The surface this nanobody covers is a mostly helical face of the W2 domain of translation initiation factor eIF2B subunit epsilon, from Schizosaccharomyces pombe. It offers exposed aromatic and leucine side chains, glutamines that can form hydrogen bonds, and an acidic edge.

Target sequence: DFDEGDFNKEAQQSLERAFEENHQIDIAALELNTLRMAMNANYHEVRSAIVLALLRRIMHLDVSPKEALAKVMTRWGPLLAKLTFSHEEQVDNVLTLQKYCVRLSMTRHFLQLLGYFYQLEIAEENAIQEWYSDPRSSEGELAALRDAGGKQFVDWLNTAESESESE

Starting binder sequence: EVQLVESGGGVVQPGGSLRLSCAASGFTFDPFRVYWYRQAAGIERELIARISYEGRTKYVDSVKGRFTISRDNSENTMYLQMNSLRAEDTGLYYCAKNLLDVDRNTIGRIWGQGTLVTVSS

Co-folded model of the target and the binder:
């Protein structure tokens, strides 16, 4: 149970409705933008609400973790990508994911979620590299996640052009 | 078990065209980035094109305007249309994709076996 601001509370309700009613991505984005304007929120708050909603959906689906991650990220991850416009916002997406993974006790999934962020262009290689070097990624409880799943992903990125068969 | 199989390679004269295919089998549909690489004799394998799940493409300068990468998500197949081929395009062409292994909590990349393209005058 998180004590988020007024916008995030309303955004969660909007996103839960979109998920349950299987709205098109464009429609879900429009619904959030309408709410953003009505409540004078910023796009960081919109993206943060989406990350939280995705993680909550993954956590509550009555299927295996593999299936939940795949279903939710494939279907709804594009919503986050659609509302991400710059390199800085991509870095912010990874920091937001890191923060919520810690808060929701979903740290065991961080590597795979970061993989989906990369595959869906929610965060590109340069943004993930910058996130890894950003002091904010190592503050408090975030450091353990950066040094485990985060390091594993960055090491993979540094060898992505390699012909290594062990990858 | 996911496998990639390339096809469509062959011998072609300079200026000619070939269409390569990469078929994926095994575990079905995830939002994969897919890549084409090539490897000429004595040279490290190089990335030449990639395509995202949403269809966004990128190419290295040496093939831009001559090669087109595309994908058919319903058939789990991606393609590389190669036009205006040159002798320096000769090599073994590989497709690759990323693999998120939730059960092992790893990320990797898998490769096909390659298909040979020979451009000779």
């Amino acid at each position: 149970d998180f004590d988020e601001g007024d916008f995030n509370k309303e955004a969660q309700q909007s996103l839960e409705r979109a998920f349950e009613e299987n709205h098109q991505i464009d429609i879900a984005a429009l619904e959030l933008n309408t709410l953003r304007m009505a409540m004078n929120a910023n796009y960081h708050e919109v993206r943060s609400a989406i990350v939280l909603a995705l993680l909550r959906r993954i956590m509550h689906l009555d299927v295996s973790p593999k299936e939940a991650l795949a279903k939710v990220m494939t279907r709804w991850g594009p919503l986050l990508a659609k509302l991400t416009f710059s390199h800085e916002e991509q870095v912010d997406n990874v920091l937001t994911l890191q923060k919520y993974c810690v808060r929701l006790s979903m740290t065991r999934h961080f590597l795979q979620l970061l993989g989906y962020f990369y595959q869906l262009e929610i965060a590109e290689e340069n943004a993930i590299q910058e996130w890894y070097s950003d002091p904010r990624s190592s503050e408090g409880e975030l450091a353990a996640l950066r040094d485990a799943g985060g390091k594993q992903f960055v090491d993979w990125l540094n060898t992505a052009e390699s012909e290594s068969e062990s990858e | 078990e996911v496998q990639l199989v390339e096809s469509g390679g062959g011998v072609v004269q300079p200026g000619g065209s070939l269409r390569l295919s990469c078929a994926a089998s095994g575990f079905t549909f995830d939002p994969f980035r897919v890549y084409w690489y090539r490897q000429a004799a004595g040279i490290e394998r190089e990335l030449i094109a990639r395509i995202s799940y949403e269809g966004r493409t990128k190419y290295v300068d040496s093939v831009k305007g001559r090669f087109t990468i595309s994908r058919d998500n319903s058939e789990n197949t991606m393609y590389l249309q190669m036009n205006s081929l040159r002798a320096e395009d000769t090599g073994l062409y590989y497709c690759a994709k990323n693999l998120l292994d939730v059960d092992r909590n790893t990320i990797g990349r898998i490769w096909g076996q390659g298909t040979l393209v020979t451009v000779s005058s």

Residues are numbered sequentially along each chain, not by an antibody scheme. Every structure and every effect on binding here is a computed, presumably reasonable guess rather than a measurement.

At the start, the binder's CDR3 stretches from target K66 and L69, past Q112, to F153 and W156. CDR1 lies against target T74 and the helix carrying Y116 to L120, while arginines in CDR2 pair with target E121 and E124. Each mutant is made from the best design so far, initially the starting binder.

The first mutant changes D to V at position 30, a CDR1 site that only grazes target T74 and Y116. Put simply, the substitution is predicted to make the binder stick far less tightly, and it is dropped. No reliable pose emerges. Such light contacts do not explain the loss, though the aspartate may help shape the loop.

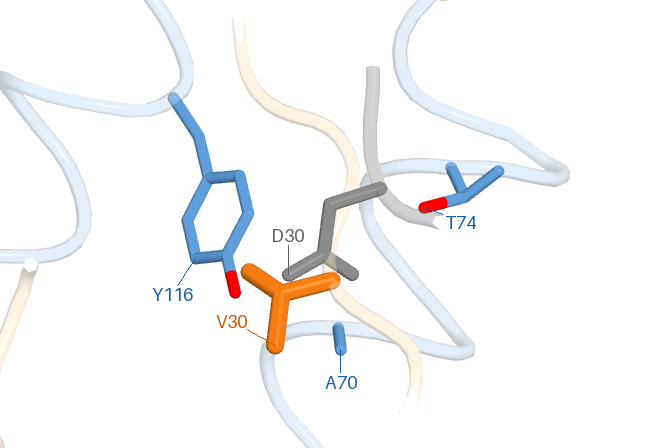
D to V at position 30, with the old side chain in gray, the new one in orange, and target A70, T74 and Y116 in blue. Dashes in these pictures mark polar contacts in a single prediction; the discussion ignores those that don't recur across predictions.

Next come R to P at position 33 and G to S at position 108. In CDR1, R33 hydrogen-bonds with target Y118 and Q119 and forms a salt bridge with E124; in CDR3, G108 brushes target W156. The prediction is a large regression from the starting binder, with no dependable placement. Proline removes both a charge and a backbone hydrogen-bond donor, a plausible cause, although the serine may contribute.

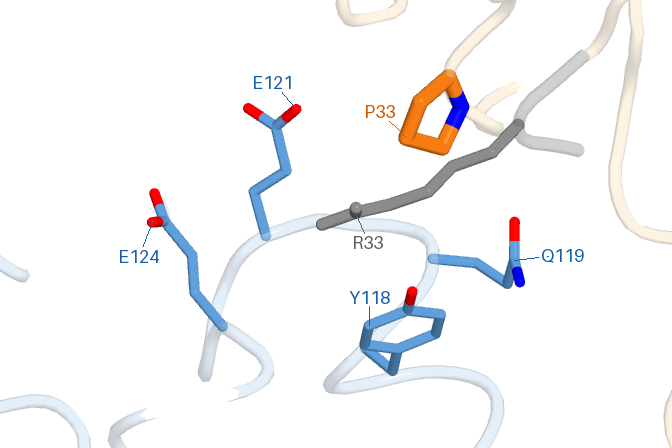
R to P at position 33, beside target Y118, Q119, E121 and E124.

Another mutant combines G to F at position 108 with R to W at position 109. Both original residues skim target W156, and R109 also skims target E161. Introducing the pair is expected to lower affinity sharply, and the binder finds no convincing pose. The bulky rings may crowd CDR3, or the loop may need glycine's flexibility.

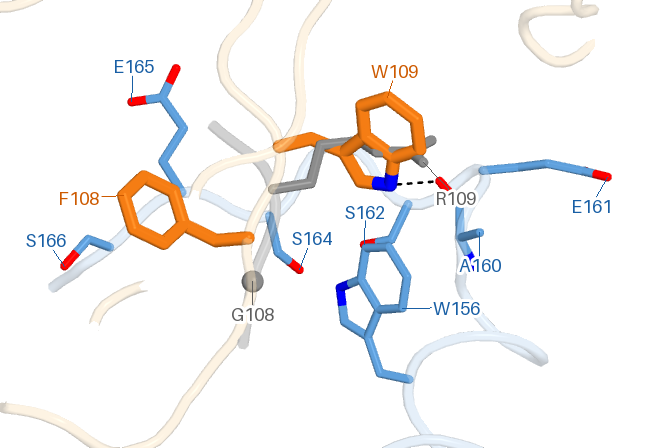
G to F at position 108 and R to W at position 109, near target W156, A160 and E161.

Now take P to Y at position 31 with V to Y at position 102. P31 rests on target T74, Y116 and L120, and V102, in CDR3, on target K66, L69 and Q112. According to the prediction, the binder is about as good at holding the target as before, so neither is kept. In a shifted pose, Y31 meets target A70, T74 and Y116, and Y102 meets target P65, K66, L69 and H109. The rings seem to trade old contacts for comparable ones.

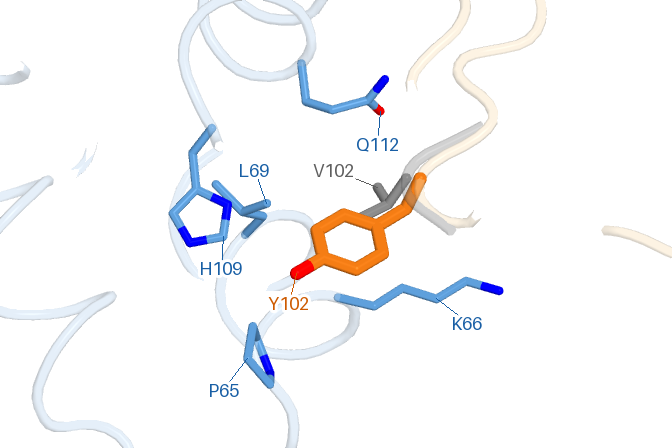
V to Y at position 102, among target P65, K66, L69, H109 and Q112.

The next substitutions are Y to V at position 35, which lightly touches target Y118 from CDR1, and R to M at position 109, near target W156 and E161. In short, the modelled binder sticks less tightly, and the pair is discarded. V35 has no lasting contact, while M109 lies on target W156 and makes backbone hydrogen bonds to target S164 and E167. The pose shifts and the salt bridges to target E121 and E124 break, which may outweigh those gains.

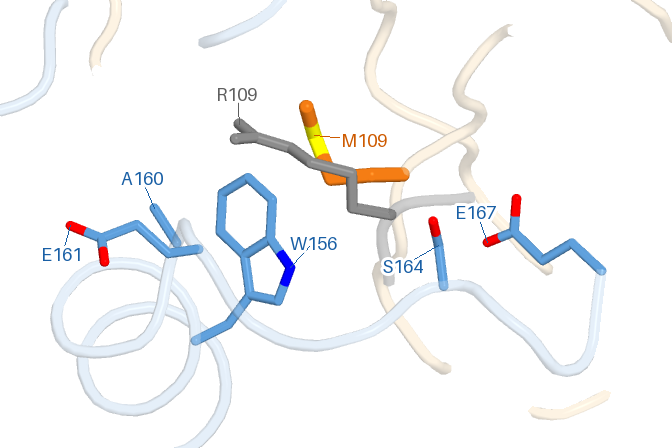
R to M at position 109, with target W156, E161, S164 and E167.

Consider T to D at position 106, where the CDR3 backbone hydrogen-bonds to target Q112. The computed result is essentially no change, so threonine stays. D106 keeps that bond and adds one to target Q152, but binder R56 loses its salt bridge to target E121. Gains and losses may cancel.

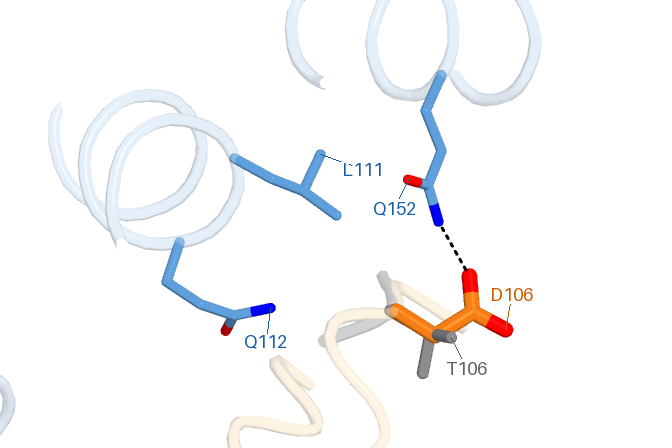
T to D at position 106, beside target L111, Q112 and Q152.

Also in CDR3, N to E at position 98 comes with I to L at position 107. N98 sits against target Q119 and W156, and I107 against target F153 and W156. Introducing them lowers predicted affinity, and neither is retained. Both keep those partners, with E98 also reaching target Y118, but the binder shifts: V102 leaves target L69 and T106 loses its bond to target Q112. Small changes of shape seem to travel along this loop.

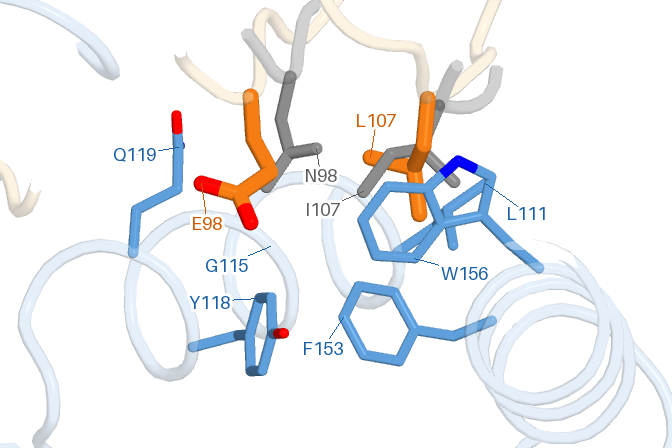
N to E at position 98 and I to L at position 107, with target Y118, Q119, F153 and W156.

In CDR1, F to Y at position 27 is paired with P to W at position 31. F27 leans on target K66, and P31 on target T74, Y116 and L120. According to the prediction, the binder holds the target better, and this becomes the best design so far. Neither new ring makes a steady target contact. Instead, binder Y53 settles on target L120 and binder E54 engages target E121, so the benefit may come indirectly through CDR2.

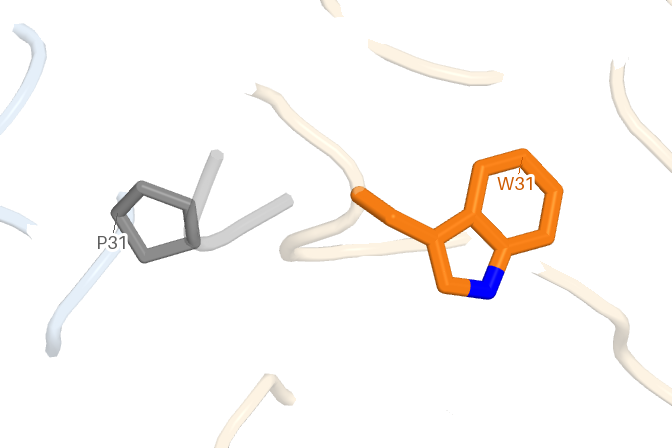
P to W at position 31, with the old binder laid onto the new pose and no target residue close enough to draw.

On this background comes D to S at position 101, whose backbone hydrogen-bonds to target Q112. Put simply, the binder is expected to stick far less tightly, and aspartate stays. No trustworthy pose is found. Serine could make the same backbone bond, so that contact does not explain the result; perhaps the carboxylate organizes CDR3.

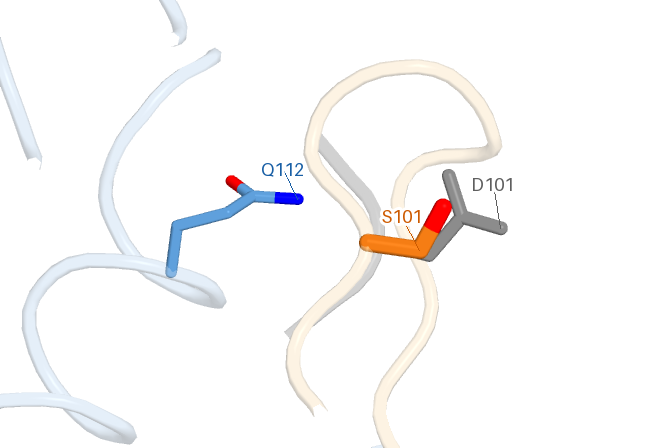
D to S at position 101, next to target Q112.

One residue along, V to W at position 102 replaces the side chain nestled against target K66, L69 and Q112. This registers as a large predicted regression from the best design so far, without a credible pose. Tyrosine was tolerated here in an earlier double mutant, so the site may accept some growth but not tryptophan's broader ring.

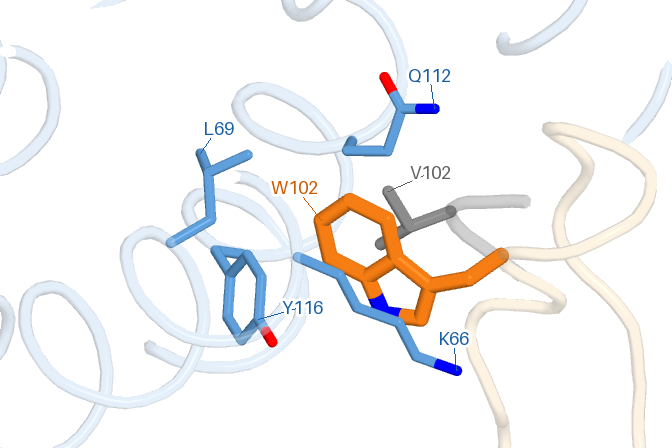
V to W at position 102, among target K66, L69, Q112 and Y116.

The following mutant has R to I at position 33 and N to D at position 98. R33 currently contacts target Y118 and pairs with E124, while N98 hydrogen-bonds to target Q119 and touches W156. Introducing both raises predicted affinity slightly, and they are carried forward. The pose shifts, with I33 lying against target Y118 and Q119 and bonding to the latter through its backbone. D98 preserves the asparagine's contacts. Compact hydrophobic packing may make up for the lost salt bridge, but the substitutions cannot be judged separately.

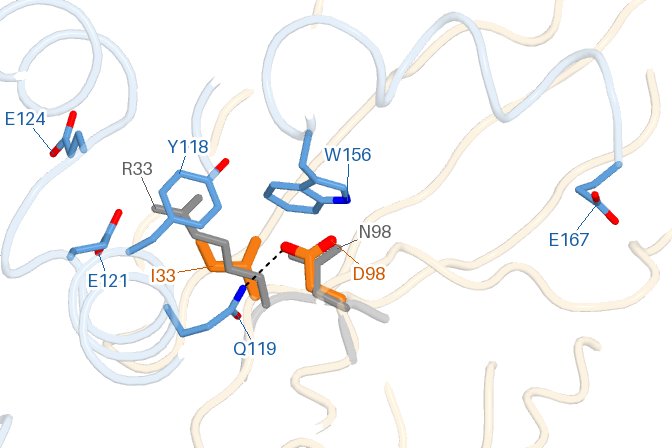
R to I at position 33 and N to D at position 98, with target Y118, Q119, E124 and W156.

Next, W to V at position 31 accompanies T to S at position 106. In the current pose W31 rests on target T74, Y116 and Q119, and the T106 backbone bonds to target Q112. The prediction leaves the binder no better or worse at holding the target, so the pair is set aside. The binder shifts, V31 touches target T74, Y116 and L120, and S106 keeps the backbone bond. New contacts from binder F29 may be offset by I33 leaving target Y118.

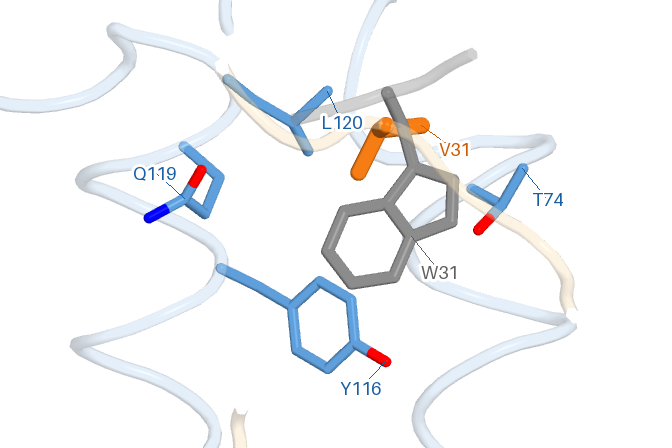
W to V at position 31, facing target T74, Y116, Q119 and L120.

Back in CDR3, N to F at position 105 joins G to M at position 108. The N105 backbone bonds to target Q152, and G108 grazes target W156. In plain terms, the modelled binder sticks less tightly, and both are dropped. The larger side chains add no contacts, while binder W31 loses target T74. Every mutant replacing G108 has fared worse, which hints at a need for glycine, though each carries a second substitution.

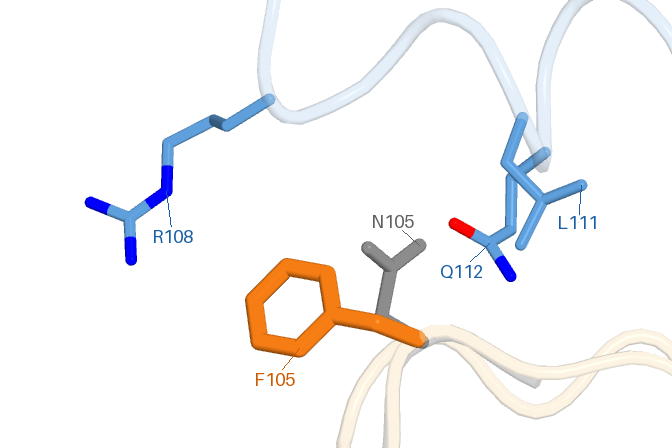
N to F at position 105, near target R108, L111 and Q112.

Now combine W to I at position 31 with I to Y at position 33. W31 touches target T74, Y116 and Q119, and I33 touches target Y118 and Q119. The computed outcome is a regression, leaving the best design so far unchanged. I31 adds target L120, and Y33 hydrogen-bonds to target E121 and the Y118 backbone. However, the pose shifts, separating binder S52 from target E121 and binder R56 from target E124. The tyrosine may be displacing CDR2 from the acidic edge.

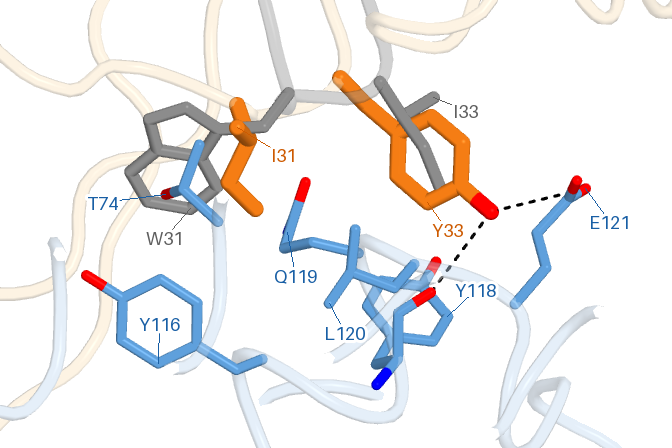
W to I at position 31 and I to Y at position 33, with target T74, Y116, Y118, Q119, L120 and E121.

Another pairing puts W to I at position 31 with T to S at position 106, again replacing the ring on target T74, Y116 and Q119 and the threonine bonded to target Q112. Introducing these raises predicted affinity, and both are kept. I31 retains the ring's partners and adds target L120, while S106 preserves the backbone bond. This mutant differs from the earlier valine version only at position 31, so isoleucine's extra carbon probably fills the hydrophobic patch better than valine can.

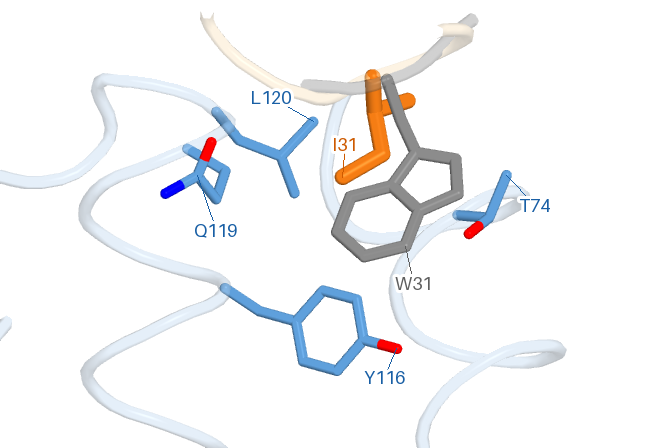
W to I at position 31, against target T74, Y116, Q119 and L120.

In CDR2, E to R at position 54 alters a residue that now only brushes target E121. According to the prediction, the binder becomes better at holding the target, and the substitution is carried forward. R54 forms a salt bridge with target E121, although binder I31 loses touch with target Q119. Reversing the charge likely turns repulsion into attraction.

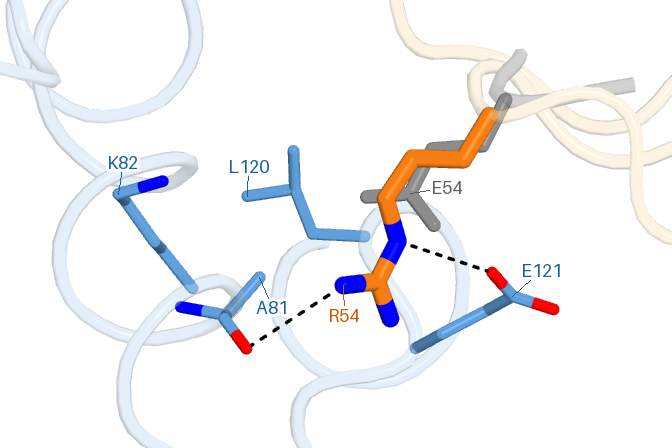
E to R at position 54, near target A81, K82, L120 and E121.

Then come Y to N at position 53 and R to W at position 54. Y53 lies on target P78 and L120, and R54 pairs with target E121. Put simply, the binder is predicted to stick less tightly, so neither stays. In a shifted pose, N53 makes no stable contact, and W54 takes over target P78 and L120 and reaches A81. Moving the ring along the loop apparently fails to repay the lost salt bridge.

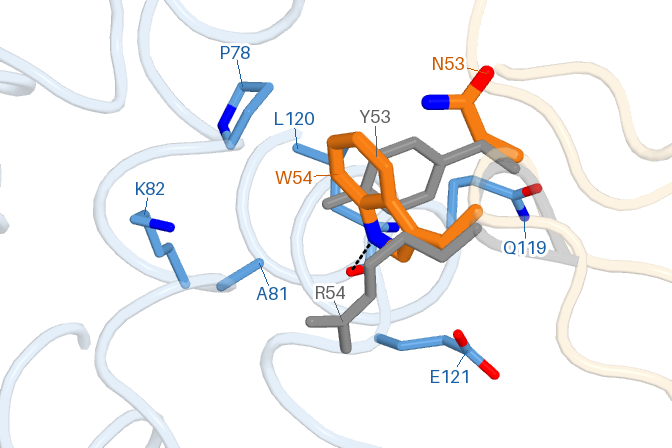
Y to N at position 53 and R to W at position 54, with target P78, A81, L120 and E121.

Take S to T at position 52 together with D to E at position 103. S52, in CDR2, hydrogen-bonds to target E121, while D103, in CDR3, skims target K66. The prediction is a step back from the best design so far, and the pair is dropped. The new residues make the same contacts, but the binder shifts: R50 loses target Y118, Y53 loses target L120, and R54 loses its salt bridge to target E121. Either extra carbon might disturb the fit.

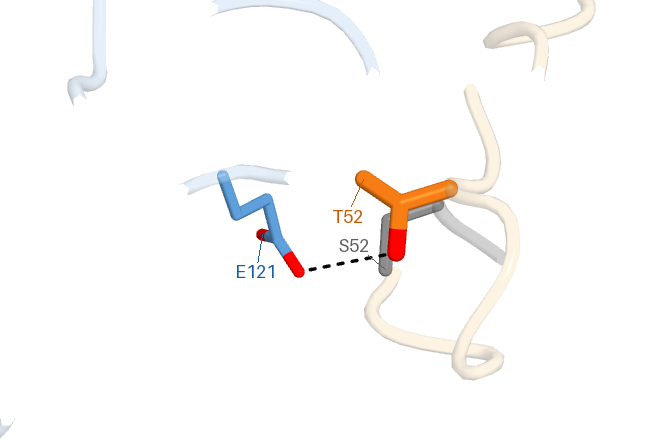
S to T at position 52, beside target E121.

The best design overall carries F to Y at position 27, P to I at position 31, R to I at position 33, E to R at position 54, N to D at position 98 and T to S at position 106. It is predicted to bind far better than the starting binder, with a confidently modelled interface.

Final binder sequence: EVQLVESGGGVVQPGGSLRLSCAASGYTFDIFIVYWYRQAAGIERELIARISYRGRTKYVDSVKGRFTISRDNSENTMYLQMNSLRAEDTGLYYCAKDLLDVDRNSIGRIWGQGTLVTVSS

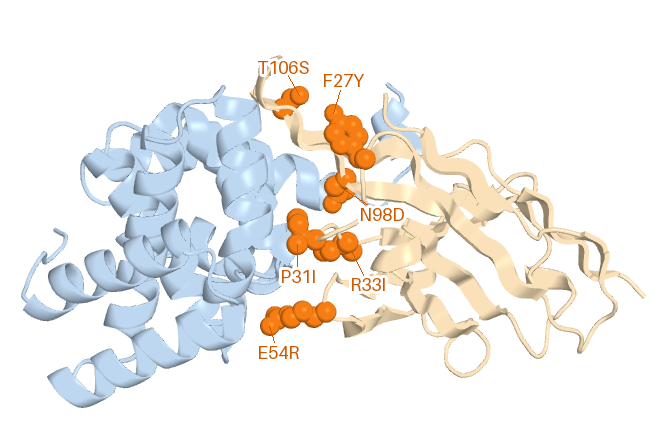
The whole final complex, with the target in pale blue, the binder in pale orange, and side chains that differ from the start as orange spheres.

Against this target, the predictions favor medium-sized hydrophobic side chains in CDR1: isoleucine at position 31 for target T74, Y116 and L120 and, less certainly, at position 33 for target Y118 and Q119. In CDR2 they favor serine at 52 bonded to target E121, a ring at 53 over target P78 and L120, and positive charge facing target E121 and E124, supplied by binder R54, R56 and K58.

In CDR3, the favored design places D98 by target Q119, L100 on target G115 and Y116, V102 by target L69, and I107 on target L111, F153 and W156. The backbone of binder positions 101, 105 and 106 bonds to target Q112 and Q152. The predictions argue for keeping binder D30, D101 and probably G108, however little their side chains seem to contact. They disfavor tryptophan at 102, probably proline or tyrosine at 33, and substitutions that gain local contacts while pulling CDR2 away from the target's acidic edge.